# Shaping a minibinder against enamine/imine deaminase

## The binding face

The starting design was a 65-residue minibinder that laid three beta strands across a largely helical patch of its target, enamine/imine deaminase.

Target sequence: MSITRIEMGPRMSQAVAHGSTVYLAGQVADDPKGKTVTEQTAQILGQIDRLLAAAGTDKTKILMATIYLADIATFAEMNAAWEPWVAAGNTPARATVEAKLVTPDYRVEIAVIAAR

Starting binder: MVIVRLENGEVHEIPLEDVSAKNGLLFAKDEDGNVYWAALVKDKYEGYMVSAKEKKGYRATFEIR

Structure prediction before any mutation:
């Protein structure tokens, strides 16, 4: 099976497809400074929608979402954006954990694996 | 002006200057703290609003006027 790379840069691709499976790079907000967890999550969910569409799929086919929060106490703020967005009737498997993210401006990171 | 129509029937208006647009995505926050975002789907922006007051999210459509 061939490998397709979407938005490939020198360090990583934003999406990689192999057969019927699509892997997104972990998404952090494009504009994180001064933004709440809800705002950063909203940006990330929009970025995920765009990348899944570029890979020929959509959020109804997400298999797994791993959510990293800089502070686990912000779980409800993240869910406030997640809940209206997630595909009713086709919710993914999900894990949510605390992690130190690569810069202090990032409060949320989401990694997605989807079918296509 | 961006007209946001929530699934619950509410209509919100956001001045276009308060909307950030990039890569086919819209983002906004109003003075009440409500958070809005949408993606361009065909000829319409389909998206969401999180009410700061209710701490609850809604599906929404977005129209640029």
């Amino acid at each position: 099976m061939s490998i397709t790379r979407i938005e490939m840069g020198p360090r990583m691709s934003q999406a990689v497809a192999h057969g019927s499976t699509v892997y997104l790079a972990g998404q952090v907000a494009d504009d994180p400074k001064g933004k709440t967890v809800t705002e950063q999550t909203a940006q990330i969910l929009g970025q995920i929608d765009r990348l899944l569409a570029a890979a020929g799929t959509d959020k109804t086919k997400i298999l797994m979402a791993t959510i990293y929060l800089a502070d686990i106490a912000t779980f409800a703020e993240m869910n406030a954006a997640w809940e209206p967005w997630v595909a009713a009737g086709n919710t993914p498997a999900r894990a949510t954990v605390e992690a130190k993210l690569v810069t202090p401006d990032y409060r949320v990171e989401i990694a997605v694996i989807a079918a296509r | 002006m961006v007209i946001v129509r929530l699934e619950n029937g509410e209509v919100h208006e956001i001045p276009l200057e308060d909307v950030s647009a990039k890569n086919g995505l819209l983002f906004a926050k109003d003075e009440d703290g409500n958070v809005y975002w949408a993606a361009l789907v065909k000829d319409k922006y389909e998206g969401y609003m999180v009410s700061a007051k209710e701490k609850k999210g809604y599906r929404a459509t977005f129209e640029i006027r």

None of these binders was made or assayed; structures and binding effects alike were computed.

On the binder's fourth strand, L25 rested on target G46, F27 covered target A42 and Q43, and K29 formed a salt bridge with target E39. On the fifth, V35 met target T38 and E39, while W37 lay over target A42 and A81. On the sixth, V50 touched target T38 and A80, and Y48 leaned against target P84 and W85 while hydrogen bonding to target K59.

Each candidate was built from the best design so far, the incumbent, and compared with it. All substitutions were in the binder.

## The strands across the helices

The first candidate, L25I+W37Y, changed the leucine over target G46 and the tryptophan over target A42 and A81. Predicted binding was far weaker, and no reliable pose emerged. Glycine and alanine leave room for a large partner, which the smaller tyrosine may have filled poorly, although the isoleucine could also have been responsible.

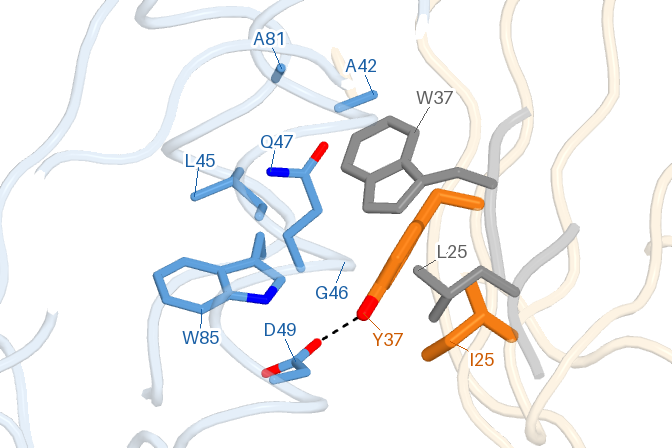
W37Y and L25I near target A42, G46 and A81, with old side chains in gray, new ones in orange and target residues in blue. The close-ups each come from a single predicted structure, whose polar contacts are dashed; the text follows the consensus of the predictions, so the two can differ.

Next, K29E+Y58A reversed the charge facing target E39 and removed a ring that grazed target P84. The pair was predicted to diminish binding sharply, leaving the binder's placement uncertain. Repulsion between two glutamates was a plausible cause.

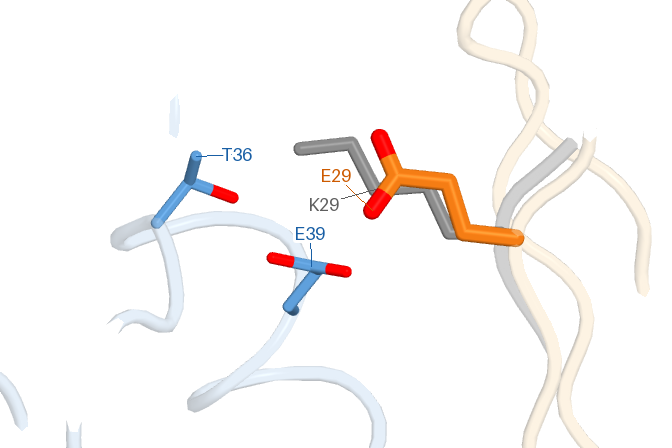
K29E beside target T36 and E39.

K29L+W37S replaced the lysine paired with target E39 and the tryptophan spanning target A42 and A81. Predicted binding was weaker. L29 still touched target E39 but had no charge to offer, and S37 hardly reached target A42. Binder Y48 picked up target A81 and lost its hydrogen bond to target K59. Both lost polar bonds and lost bulk probably mattered.

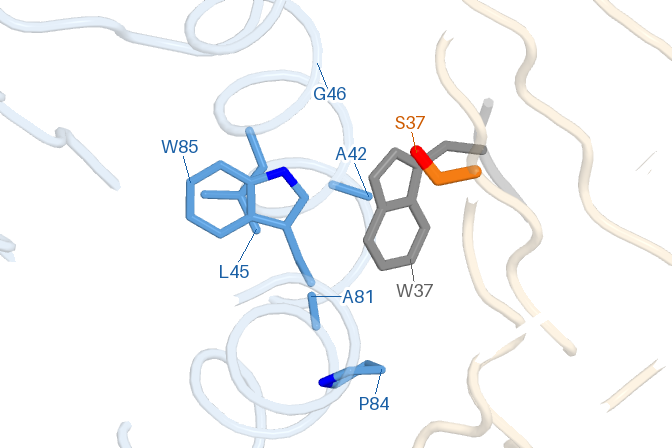
W37S opposite target A42, A81 and W85.

Y48F+R59S took the hydroxyl off the tyrosine bonded to target K59 and shortened an arginine that skimmed target P84, V86 and A88. Here predicted binding was much weaker, with no dependable pose. Phenylalanine keeps the ring but cannot make that hydrogen bond, which suggested a role for the hydroxyl without ruling out one for R59.

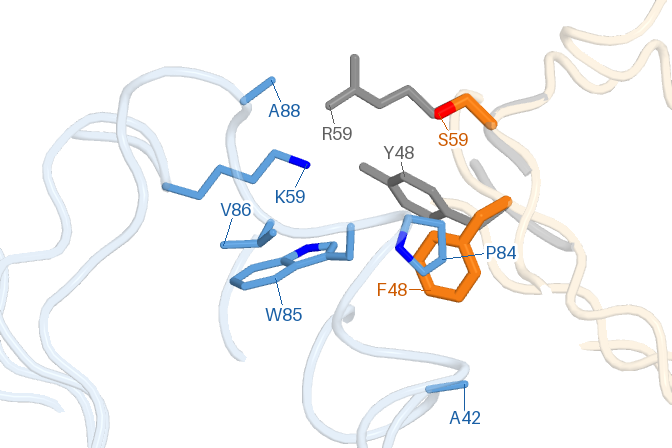
Y48F and R59S, laid onto the earlier design's pose, near target K59, P84 and W85.

K29R+E46V exchanged the lysine at target E39 for arginine and replaced a glutamate that had no stable target contact. This was predicted to boost binding, and both substitutions entered the incumbent. R29 kept the packing and the salt bridge, while V46 found no steady partner, so the contacts did not explain the gain. Arginine's broad charged tip may have suited the carboxylate, or valine may have steadied its strand.

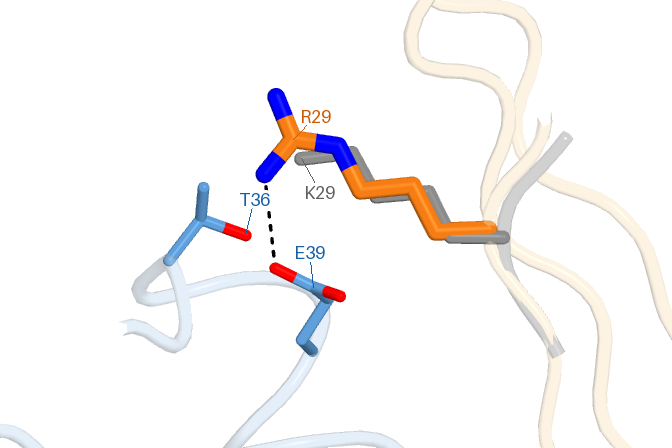
K29R next to target T36 and E39.

## Around target G46, K59 and P84

In A39S+Y48V, the alanine had only brushed target D49, whereas the tyrosine had engaged target K59, P84 and W85. Predicted binding came out far weaker. S39 gained a hydrogen bond to target D49, but V48 retained only target P84, and binder R59 now sat near the similarly charged target K59. The new bond apparently could not repay those costs.

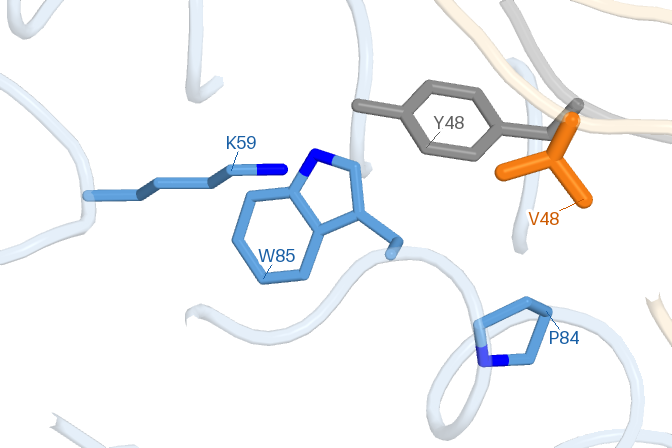
Y48V facing target K59, P84 and W85.

Y48Q+Y58W replaced that same tyrosine and enlarged the ring at the edge of target P84. Together they were predicted to diminish binding greatly, and the complex could not be modelled with confidence. Glutamine can hydrogen bond, but it probably lacked the flat surface that tyrosine offered target P84 and W85.

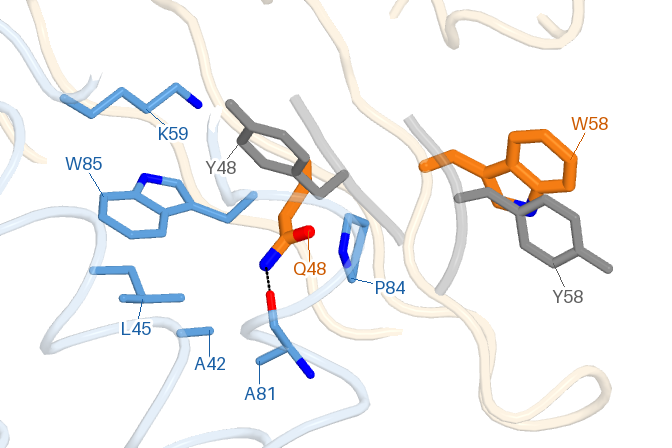
Y48Q and Y58W around target K59, P84 and W85.

L25M+R59M put methionines in place of the leucine on target G46 and the arginine, which in this incumbent hydrogen bonded to the backbone of target P84. The result was much weaker predicted binding and no trustworthy pose. Methionine's side chain cannot donate that bond, and its flexibility may also have been costly at position 25.

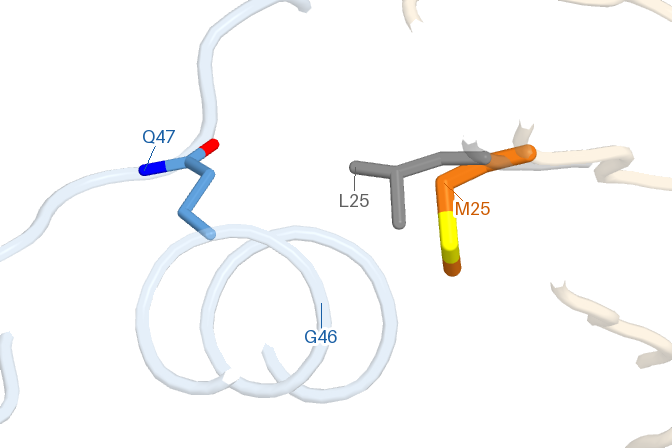
L25M by target G46 and Q47.

Then came F27L, at the ring covering target A42 and Q43. Predicted binding was stronger, and the leucine was carried forward. It settled against target E39 and Q43, and other contacts shifted: binder L25 moved from target G46 to Q43, binder R29 reached target T36, and binder V41 met target D49. A smaller hydrophobic side chain seemed to let the whole sheet seat itself better.

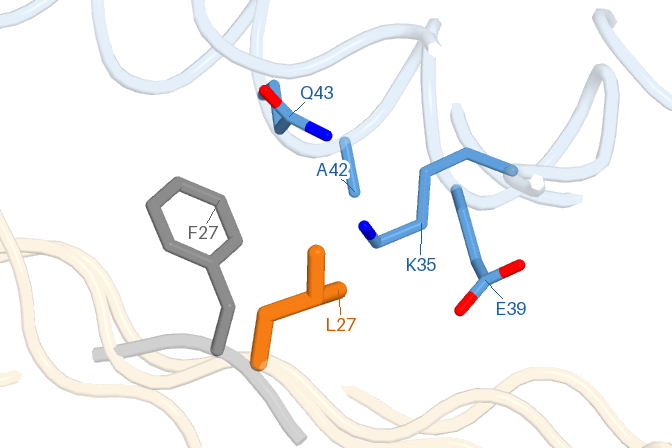
F27L among target E39, A42 and Q43.

## Around target A80, Q43 and E39

K55P altered a lysine on the seventh strand that made only glancing contact with target A80. It was predicted to diminish binding severely, and no pose was convincing. Proline lacks a backbone NH and fits poorly within most strands, so the damage probably lay in the binder's own fold.

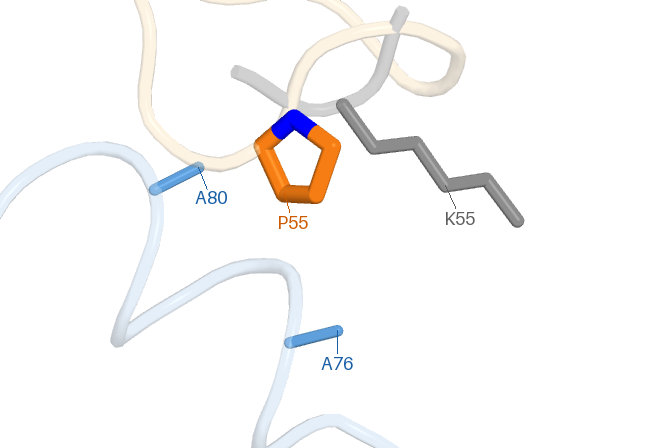
K55P, laid onto the earlier design's pose, near target A76 and A80.

L25F+Y48V enlarged the leucine now on target Q43 and shrank the tyrosine at target K59, P84 and W85. Predicted binding was far weaker, with the docking left unresolved. The missing tyrosine was a likely cause, as in earlier candidates, though phenylalanine may have added crowding.

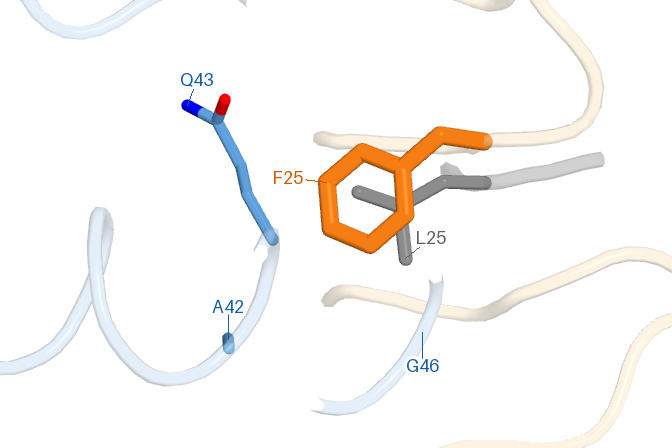
L25F over target A42, Q43 and G46.

R29I+K55M removed the arginine that touched target T36 and paired with target E39, along with the lysine near target A80. This combination was predicted to diminish binding markedly. M55 lay against target E77 and A80, but I29 kept only packing with target E39, and binder V41 left target D49. Extra contact at the rim seemed a poor trade for the salt bridge.

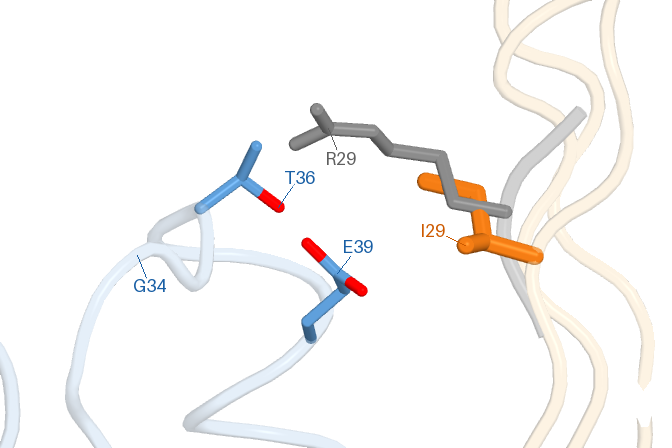
R29I near target G34, T36 and E39.

## Target D49 and the stretch from D31 to E39

S20E+A39Y changed a serine with no lasting target contact and an alanine that scarcely reached target G46 and D49. Predicted binding was stronger, and this candidate became the incumbent. E20 formed a salt bridge with target K35, despite lying near the negative target D31. Y39 covered target G46 and D49 and hydrogen bonded to target D49 and W85. Elsewhere, binder L27 gained target K35 and binder K42 gained target A53. Both longer side chains plausibly bridged gaps, but their contributions could not be separated.

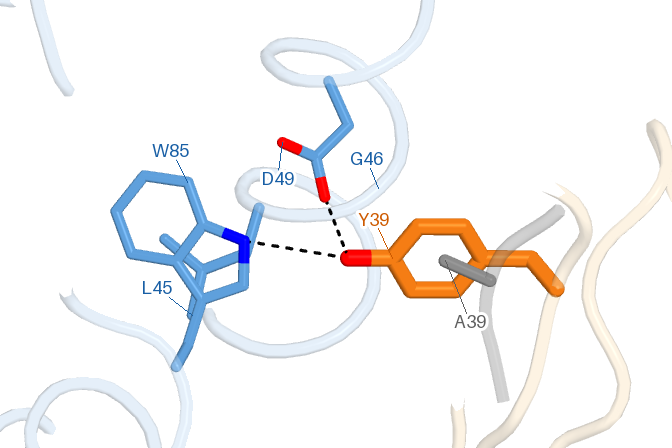
A39Y amid target G46, D49 and W85.

H12Y+R29K changed a histidine without a steady target partner and restored lysine where arginine had met target T36 and E39. Much weaker predicted binding followed. Y12 made no stable contact, and K29 kept the salt bridge but lost target T36. Although binder Y39 gained target L45, binder L27 lost target K35 and E39, and a salt bridge from binder K22 to target D31 disappeared. Arginine's shape may have helped seat this edge, though H12Y could not be excluded.

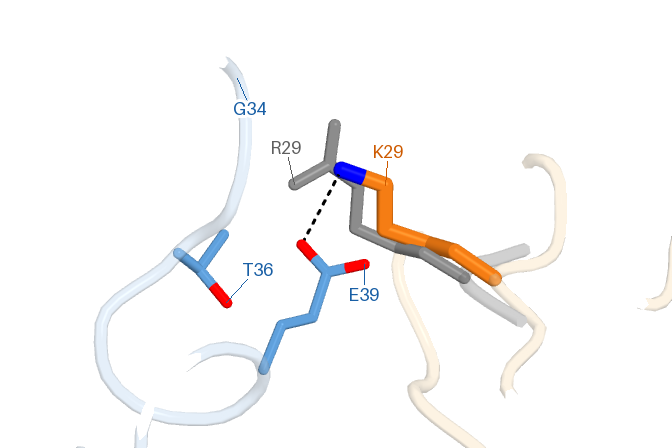
R29K alongside target G34, T36 and E39.

E20N placed a shorter, neutral side chain where glutamate had paired with target K35, close to target D31. That alone was predicted to diminish binding greatly. N20 merely grazed target D31, and the salt bridge was gone. The glutamate's attraction to the lysine had apparently outweighed its repulsion from the aspartate.

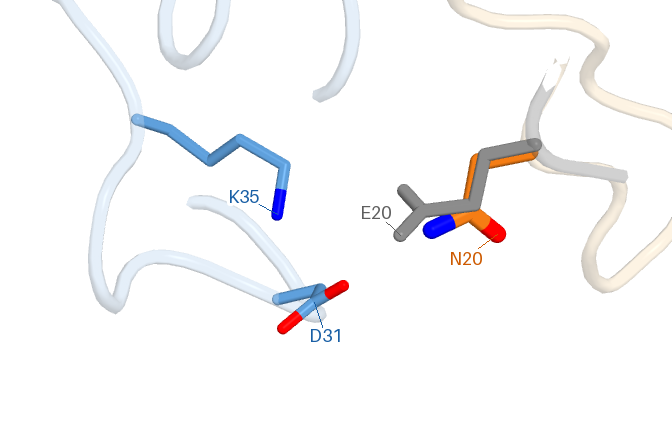
E20N with target D31 and K35.

With K22N, the change fell on the lysine paired with target D31. Predicted binding was far weaker. N22 held no steady contact, and binder V50 lost a contact with target A81. Asparagine presumably lacked the charge and reach to hold this target loop.

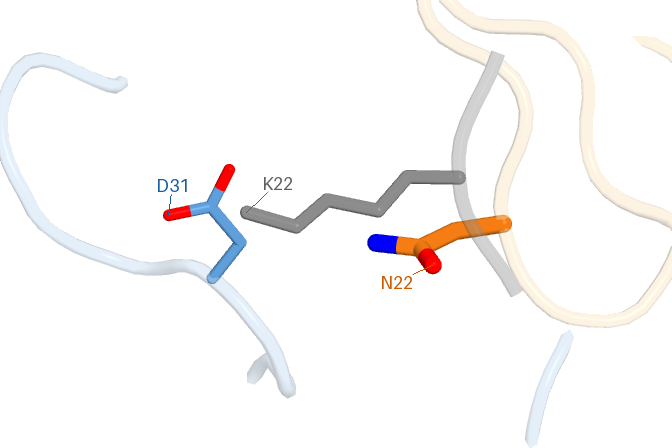
K22N across from target D31.

R29Q swapped the arginine at target T36 and E39 for a neutral amide. It was predicted to diminish binding steeply, and the binder had no well-defined pose. As a lone substitution, it gave the clearest evidence that the arginine mattered, probably in part through its charge.

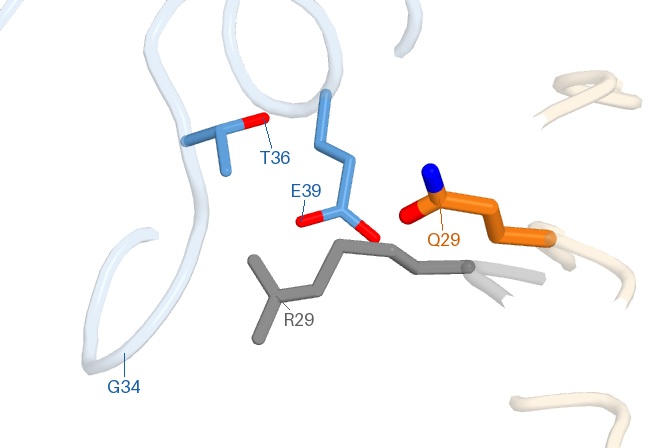
R29Q close to target G34, T36 and E39.

K22Y put an aromatic ring in place of the lysine that bridged to target D31. Predicted binding was much weaker. Y22 both touched and hydrogen bonded to target D31. Meanwhile binder Y39 gained a hydrogen bond to the backbone of target G46, but lost its hold on target D49 and its bond to target W85. A neutral contact seemed unable to replace the charge pair, and may have shifted the binder.

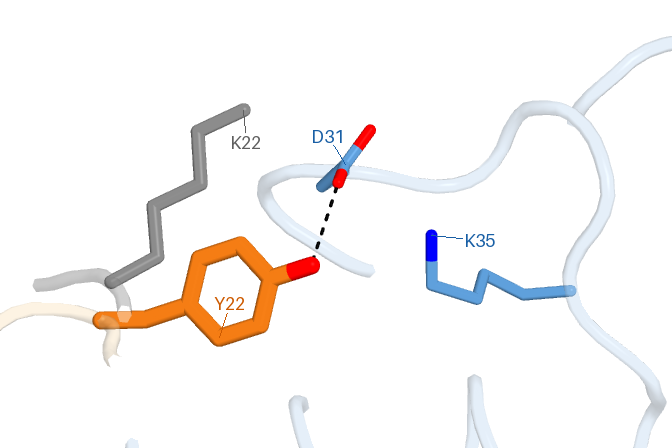
K22Y beside target D31 and K35.

## The interface as a whole

The best design carried S20E+F27L+K29R+A39Y+E46V. Its predicted binding was far stronger than that of the starting design, and its interface was modelled with confidence.

Final binder: MVIVRLENGEVHEIPLEDVEAKNGLLLARDEDGNVYWAYLVKDKYVGYMVSAKEKKGYRATFEIR

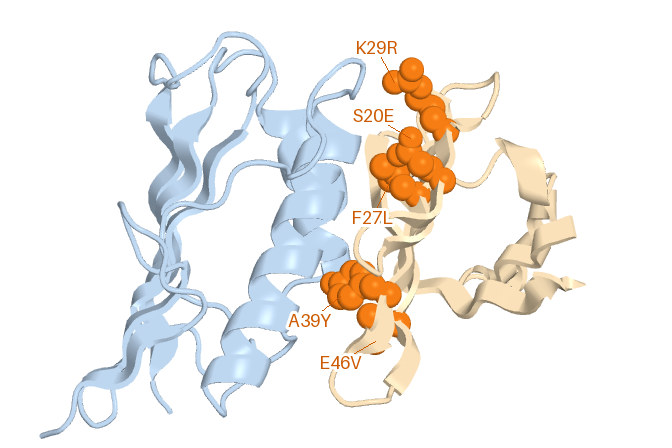
The final complex, with the target in pale blue, the binder in pale orange and side chains that differ from the start as orange spheres.

The predictions favored large aromatics over the target's helices: binder W37 on target A42 and A81, binder Y48 at target K59, P84 and W85, and binder Y39 at target G46, D49 and W85. Both tyrosines combined packing with hydrogen bonding, although these three positions were only ever changed alongside others. Around them sat moderate hydrophobic side chains, with leucine preferred to phenylalanine at binder position 27, L25 retained, and V35 and V50 never varied.

Along the target's loop and the adjoining helix, the predictions favored complementary charges: binder E20 for target K35, binder K22 for target D31, and binder R29 for target E39. They disfavored neutralizing any of those charges, shrinking binder W37 or Y48, and putting proline into the strand at position 55.